Designing a minibinder against TrmO

A tryptophan on a β-strand, with arginines close by and a glutamate-rich stretch off to one side, marked the binding site in this run. The target was the tRNA (N6-threonylcarbamoyladenosine(37)-N6)-methyltransferase TrmO from Eubacteriales, and the binder was a helical protein of 93 residues.

Target sequence: MEELRLHPVGHIRREGERVFVEILPAYRPALKGIEEYEYLHLLWWFDQSQDPHSRERLLVKTPHANAPERLGVFATRTPHRPNPIALDVVKVYWVNHGQGLLRIDQSDAWDGTPVLDIKPYVPGCDRVEGAGTPAWHQGWAQSRAEKTK

Starting binder: MKLDEYADKLLELFYKEYDDPDEALMQFNNIVDDLKEKYDDAELASFFESVRNSFKRLVKFRLEKGNNVELTKLAEEVIKQFDKVIEEFKKEQ

All structures and effects on binding described here came from a model's predictions and were not measured.

At the start, the binder's first helix lay against the target's Trp94, Arg18 and Arg103, while its third helix reached the target's Glu35 to Glu38. Each design was made from the running best and compared with it, beginning with the starting binder.

Design 1. The swaps were D8N/L58H/K65R. Binder Asp8 had formed salt bridges with target Arg18 and Arg103 and a hydrogen bond to Trp94; binder Leu58 had grazed target Val92 and Tyr93, and binder Lys65 had paired with target Glu38. The combination was computed to be strongly unfavorable. The model could no longer place the binder with confidence, so no new contacts could be trusted. Removing a negative charge beside the arginines was a plausible cause, though the other swaps could have contributed.

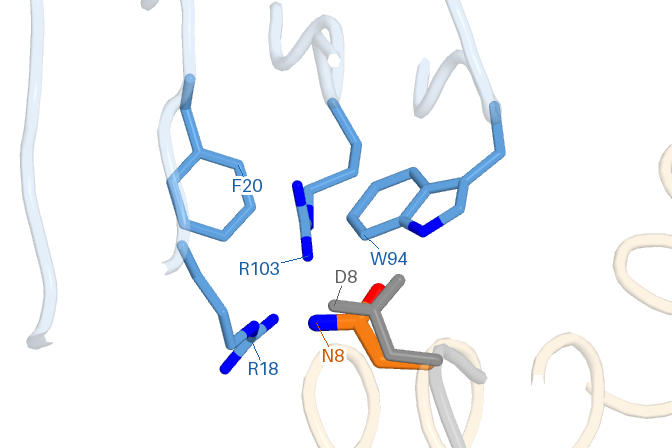
D8N is overlaid on the earlier pose near target Arg18, Phe20, Trp94 and Arg103, with the old side chain gray, the new one orange and target residues blue. Throughout, dashed lines are the polar contacts of just the one model drawn; the description keeps to bonds found in a majority of the models.

Design 2. In D8N/R57S/F61R, the same swap at Asp8 came with changes to the third helix. There, binder Arg57 had hydrogen-bonded to the target backbone at Glu35, Tyr37, Val92 and Tyr93, and binder Phe61 had rested against target Glu36, Tyr37 and Glu38. The computed effect was again very unfavorable, and no reliable pose emerged. A charge, a hydrogen-bond donor and an aromatic surface had all changed at once, so none could be singled out.

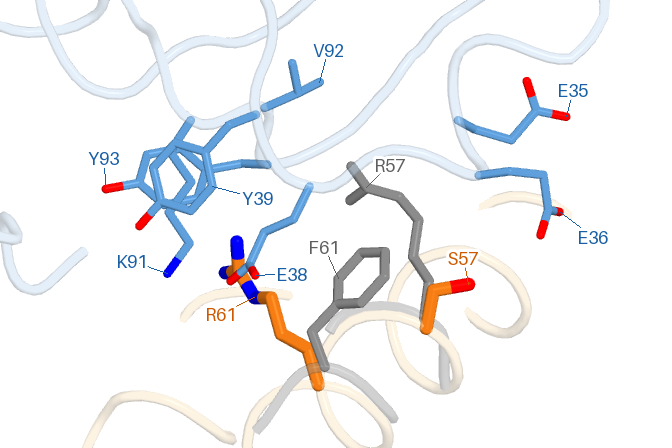
F61R and R57S are overlaid on the earlier pose, near target residues including Glu35, Glu36, Glu38 and Tyr93.

Design 3. F47Y added a hydroxyl to binder Phe47, a third-helix residue with no lasting target contact. This swap was computed to be unfavorable. The tyrosine only brushed target Asn96, while binder Ala7 and Ser54 gained packing against target Trp94. These contacts did not explain the loss.

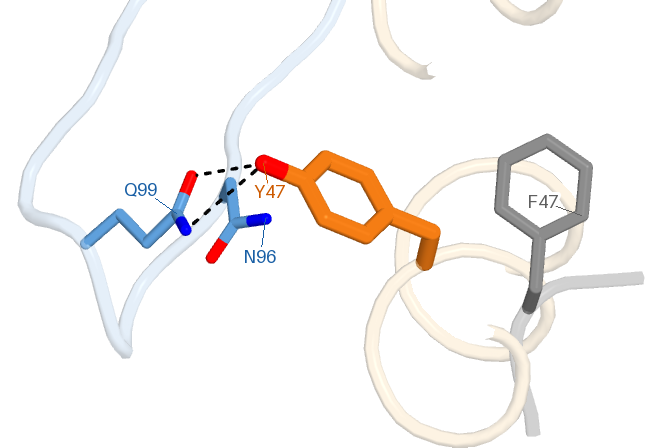
F47Y is shown with target Asn96 and Gln99.

Design 4. Next came L11I/Y15E/L58F. Binder Leu11 had leaned on target Trp94; binder Tyr15 had just reached target Lys149, and binder Leu58 had skimmed target Val92 and Tyr93. The set was computed to be unfavorable, and the binder's placement became uncertain. Losing a ring from the first helix or adding one to the third might have disturbed the fit, but the swaps could not be separated.

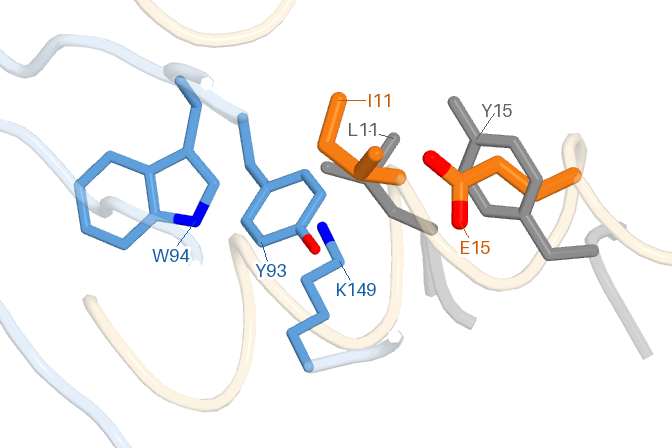
L11I and Y15E are shown with target Tyr93, Trp94 and Lys149.

Design 5. D8L/L58M/F61L altered the binder's Asp8, partner of the target arginines, its lightly engaged Leu58, and its Phe61, which had covered target Glu36 to Glu38. The result was computed to be highly unfavorable, with no dependable pose. Leucine is close to aspartate in size but can form neither salt bridges nor side-chain hydrogen bonds, which probably suited this polar spot poorly. Loss of the phenylalanine ring may have added to the cost.

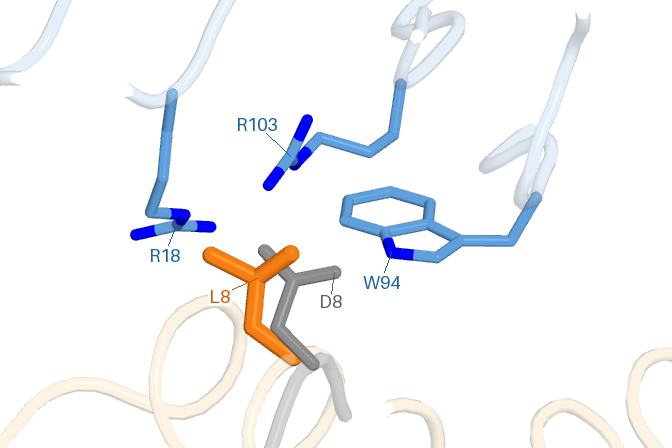
D8L is overlaid on the earlier pose beside target Arg18, Trp94 and Arg103.

Design 6. E5P/D8F/L58M replaced binder Glu5, which had lain against target Arg18, along with the binder's salt-bridging Asp8 and peripheral Leu58. A strongly unfavorable effect was computed, and the model found no convincing placement. Proline can distort a helix, and phenylalanine offered the arginines no countercharge. Every design that had removed this acid had fared badly, which suggested that it mattered, although other swaps always accompanied its removal.

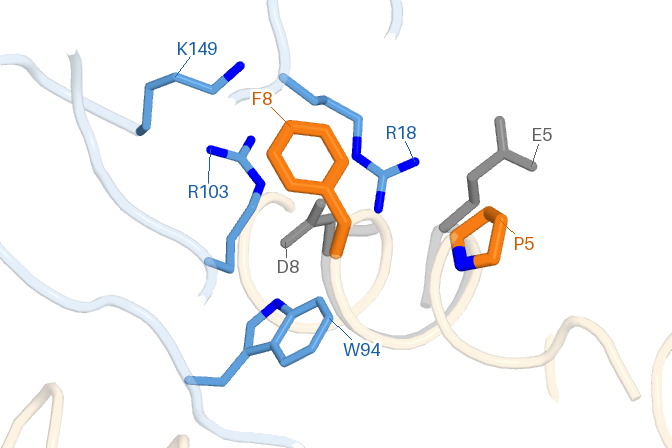
D8F and E5P are overlaid on the earlier pose with target Arg18, Trp94, Arg103 and Lys149.

Design 7. The swaps here were L11I/E12D/E70K. Binder Leu11 had touched target Trp94, binder Glu12 had only grazed target Lys149, and binder Glu70, in the fourth helix, had made no persistent contact. Together they were computed to be favorable, and this design became the running best. Binder Ile11 packed against target Trp94 and Lys149, and binder Asp12 formed a salt bridge with that lysine. The binder's Asp4, Ala7 and Tyr15 gained packing against target Phe20, Trp94 and Tyr93, respectively, while binder Arg57 lost its bonds to the target backbone at Glu35, Tyr37 and Val92. A better-seated first helix likely outweighed that loss. L11I had also appeared in design 4, so it was no guarantee of a gain.

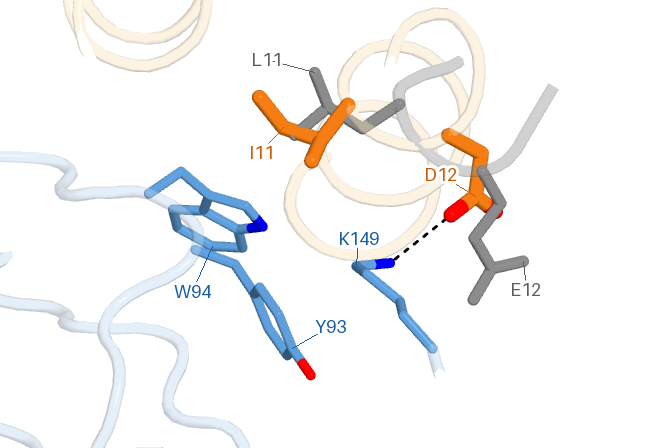
L11I and E12D are shown with target Tyr93, Trp94 and Lys149.

Design 8. D8E lengthened binder Asp8 by one methylene and kept its charge. In the running best, this aspartate had paired with target Arg18, Arg103 and Lys149 and hydrogen-bonded to Trp94. The swap was computed to be unfavorable. Glutamate kept the other polar links but merely packed against target Arg18, and the binder's Asp4 and Glu5 lost their hold on that arginine. Binder Arg57 recovered its backbone hydrogen bonds, evidently without making up the difference. Reach therefore seemed to matter at position 8, even with the charge preserved.

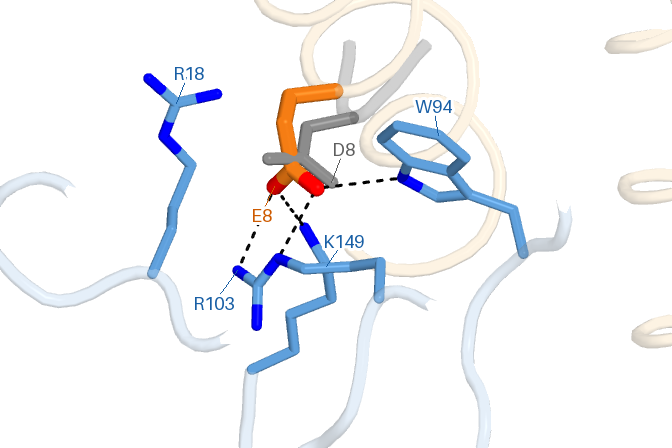
D8E is shown among target Arg18, Trp94, Arg103 and Lys149.

Design 9. D4Y put an aromatic ring near the start of the first helix. Binder Asp4 had formed salt bridges with target Arg13 and Arg18 and touched Phe20 and Trp94, while sitting close to the target's similarly charged Glu15. The computed outcome was unfavorable. Tyrosine hydrogen-bonded to target Glu15 and packed against Arg18, Phe20 and Trp94, but the aspartate's salt bridges were gone, as was the one between binder Lys2 and target Glu15. Those charge pairs were apparently worth more than the added packing and the relief from repulsion.

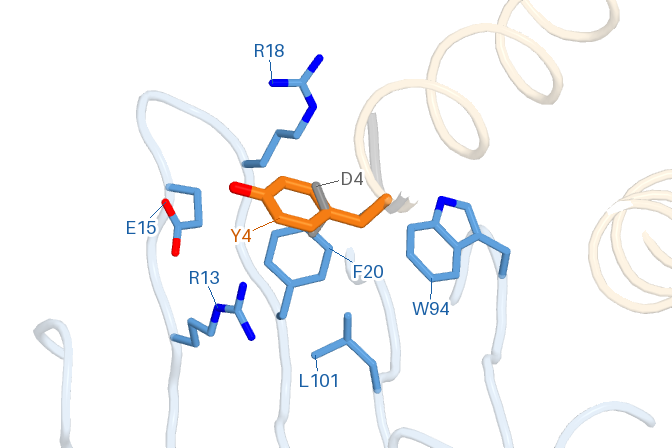
D4Y is shown with target Arg13, Glu15, Arg18, Phe20, Trp94 and Leu101.

Design 10. S50D changed binder Ser50, a third-helix residue in glancing contact with target Val95, Asn96 and His97. It was computed to be favorable and was carried forward. Binder Asp50 packed against target Asn96 and His97 and hydrogen-bonded to the backbone of His97. That histidine begins a short target helix, where free backbone NH groups often suit a carboxylate, which may explain the gain. Meanwhile, binder Glu5 lost its packing against target Arg18, and binder Tyr15 lost a hydrogen bond to target Lys91.

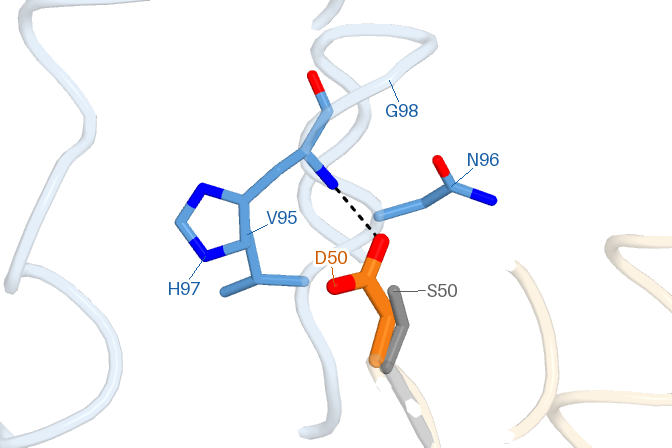
S50D is shown beside target Val95, Asn96, His97 and Gly98.

Design 11. D4E/E5W/Y15G fell entirely within the first helix. Binder Asp4 had paired with target Arg13 and Arg18, binder Glu5 had only brushed Arg18, and binder Tyr15 had lain against target Tyr93 and Lys149. This design was computed to be very unfavorable. Binder Glu4 kept the salt bridge to target Arg13 but not to Arg18, while binder Trp5 packed against that arginine and hydrogen-bonded to target Glu15. Binder Gly15 made no stable contact. The lost salt bridge, the missing tyrosine ring and glycine's tendency to weaken helices were all plausible contributors.

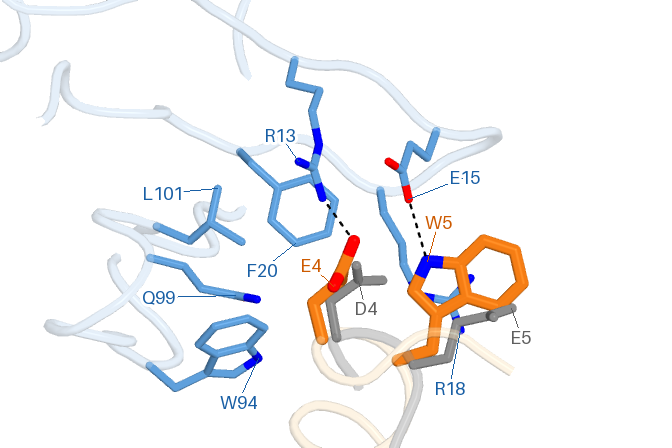
D4E and E5W are shown with target residues including Arg13, Glu15, Arg18, Phe20 and Trp94.

Design 12. A7L/R57T/K65L replaced the binder's Ala7, which had sat against target Trp94, its Arg57, by then resting on target Glu36, and its Lys65, paired with target Glu38. The effect was computed to be strongly unfavorable, leaving no trustworthy pose. Leucine may have crowded the tryptophan, and removing positive charges opposite the target glutamates may have cost attraction. The design could not distinguish these explanations.

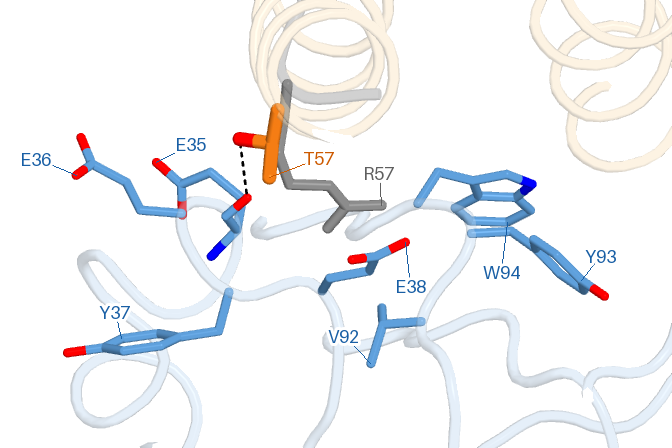
R57T is shown with target Glu35 to Glu38 and Val92 to Trp94.

Design 13. G66K gave a side chain to binder Gly66, a loop residue that had not engaged the target. The swap was computed to be roughly neutral and was not kept. The lysine found no lasting partner either, which probably explained the lack of effect.

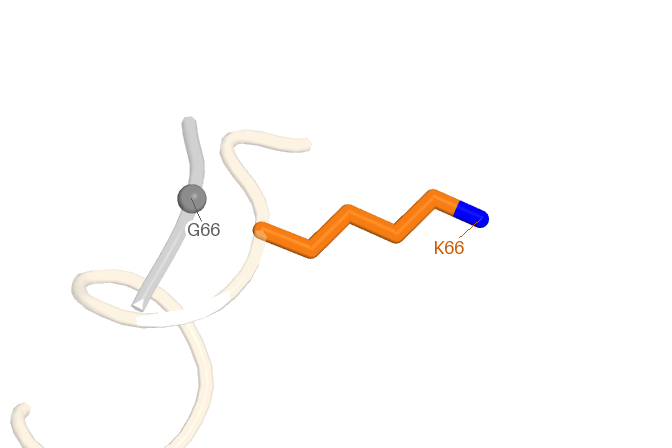
G66K is shown with no target residue near enough to draw.

Design 14. L25I/V51M/V69P changed the binder's Leu25, Val51 and Val69, in the second, third and fourth helices. None had been in steady contact with the target. A favorable effect was computed, and all three swaps entered the running best. Binder Met51 reached target Trp94 and Asn96, while binder Ile25 and Pro69 stayed out of the interface. Target Lys149 lost its salt bridge with binder Asp8 and its packing with binder Ile11. Methionine's long, flexible side chain against the tryptophan was the likeliest source of the gain, but it was never tested alone.

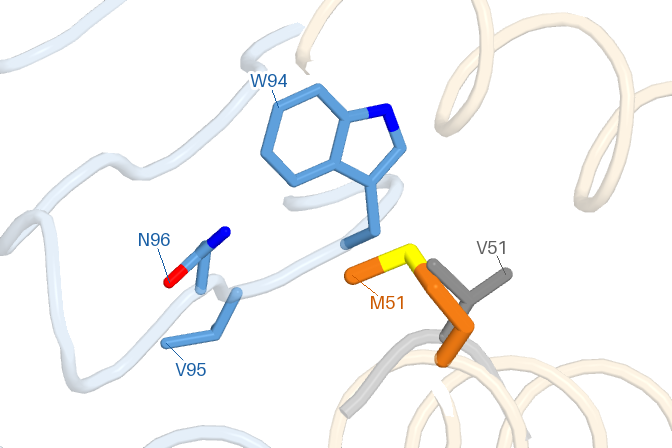
V51M is shown with target Trp94, Val95 and Asn96.

Design 15. In L13Q/K60R/F82H, the replaced binder residues, Leu13, Lys60 and Phe82, had likewise lacked regular target contacts. The computed effect was essentially neutral, so the running best stood. Binder Arg60 did form a salt bridge with target Glu36. That pair may have been worth little, or the polar replacements for two hydrophobic residues may have offset it.

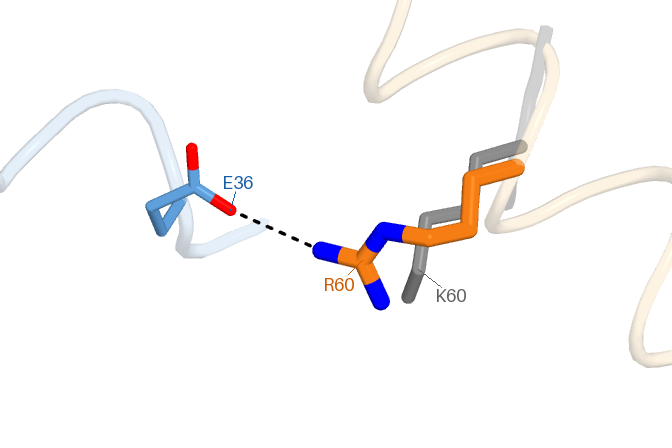
K60R is shown with target Glu36.

Design 16. D41Y/T72K/F89L altered binder Asp41 in the third helix and binder Thr72 and Phe89 in the fourth, none of which had held on to the target. These swaps were computed to make no appreciable difference and were dropped. The new side chains also remained outside the interface, consistent with that result.

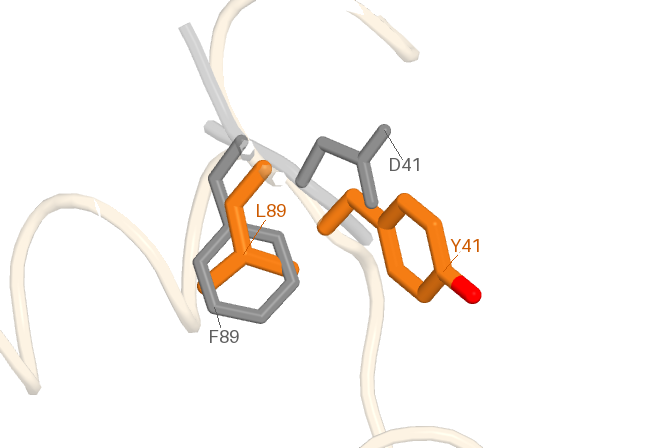
D41Y and F89L are shown with no target residue close enough to draw.

The overall best was design 14, which carried L11I/E12D/L25I/S50D/V51M/V69P/E70K. Its binding was computed to be far more favorable than that of the starting binder, and its interface was predicted with confidence.

Final binder: MKLDEYADKLIDLFYKEYDDPDEAIMQFNNIVDDLKEKYDDAELASFFEDMRNSFKRLVKFRLEKGNNPKLTKLAEEVIKQFDKVIEEFKKEQ

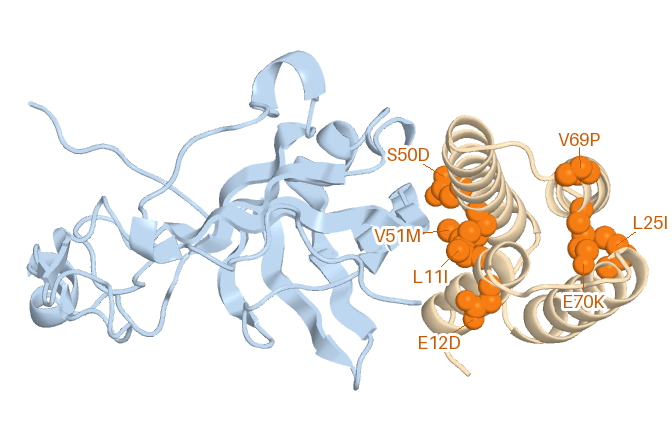
The whole final complex is shown with the target pale blue, the binder pale orange and the side chains that differ from the start as orange spheres.

The predictions favored a binder that surrounded target Trp94 with close packing and met the nearby positive charges with short acids. At binder positions 4 and 8, that meant aspartates, which between them engaged target Arg13, Arg18 and Arg103. Single swaps gave direct evidence against tyrosine at 4 and glutamate at 8, and in favor of aspartate at binder position 50, facing the backbone of target His97.

The remaining preferences rested on grouped swaps and modelled contacts, so they were less certain. The binder's Ala7, Ile11, Met51 and Ser54 enclosed the tryptophan with small or nonpolar side chains. Binder Asp12 paired with target Lys149, and binder Tyr15 covered target Tyr93. Along the target's Glu36 to Glu38, the favored arrangement was the binder's aromatic Phe61 flanked by its positive Arg57 and Lys65. The predictions argued against neutralizing or lengthening the acids at binder positions 4 and 8, and against combinations that removed the rings at 15 or 61 or the positive charges at 57 and 65. Designs that changed only residues outside the interface, without making new contacts, brought no predicted gain.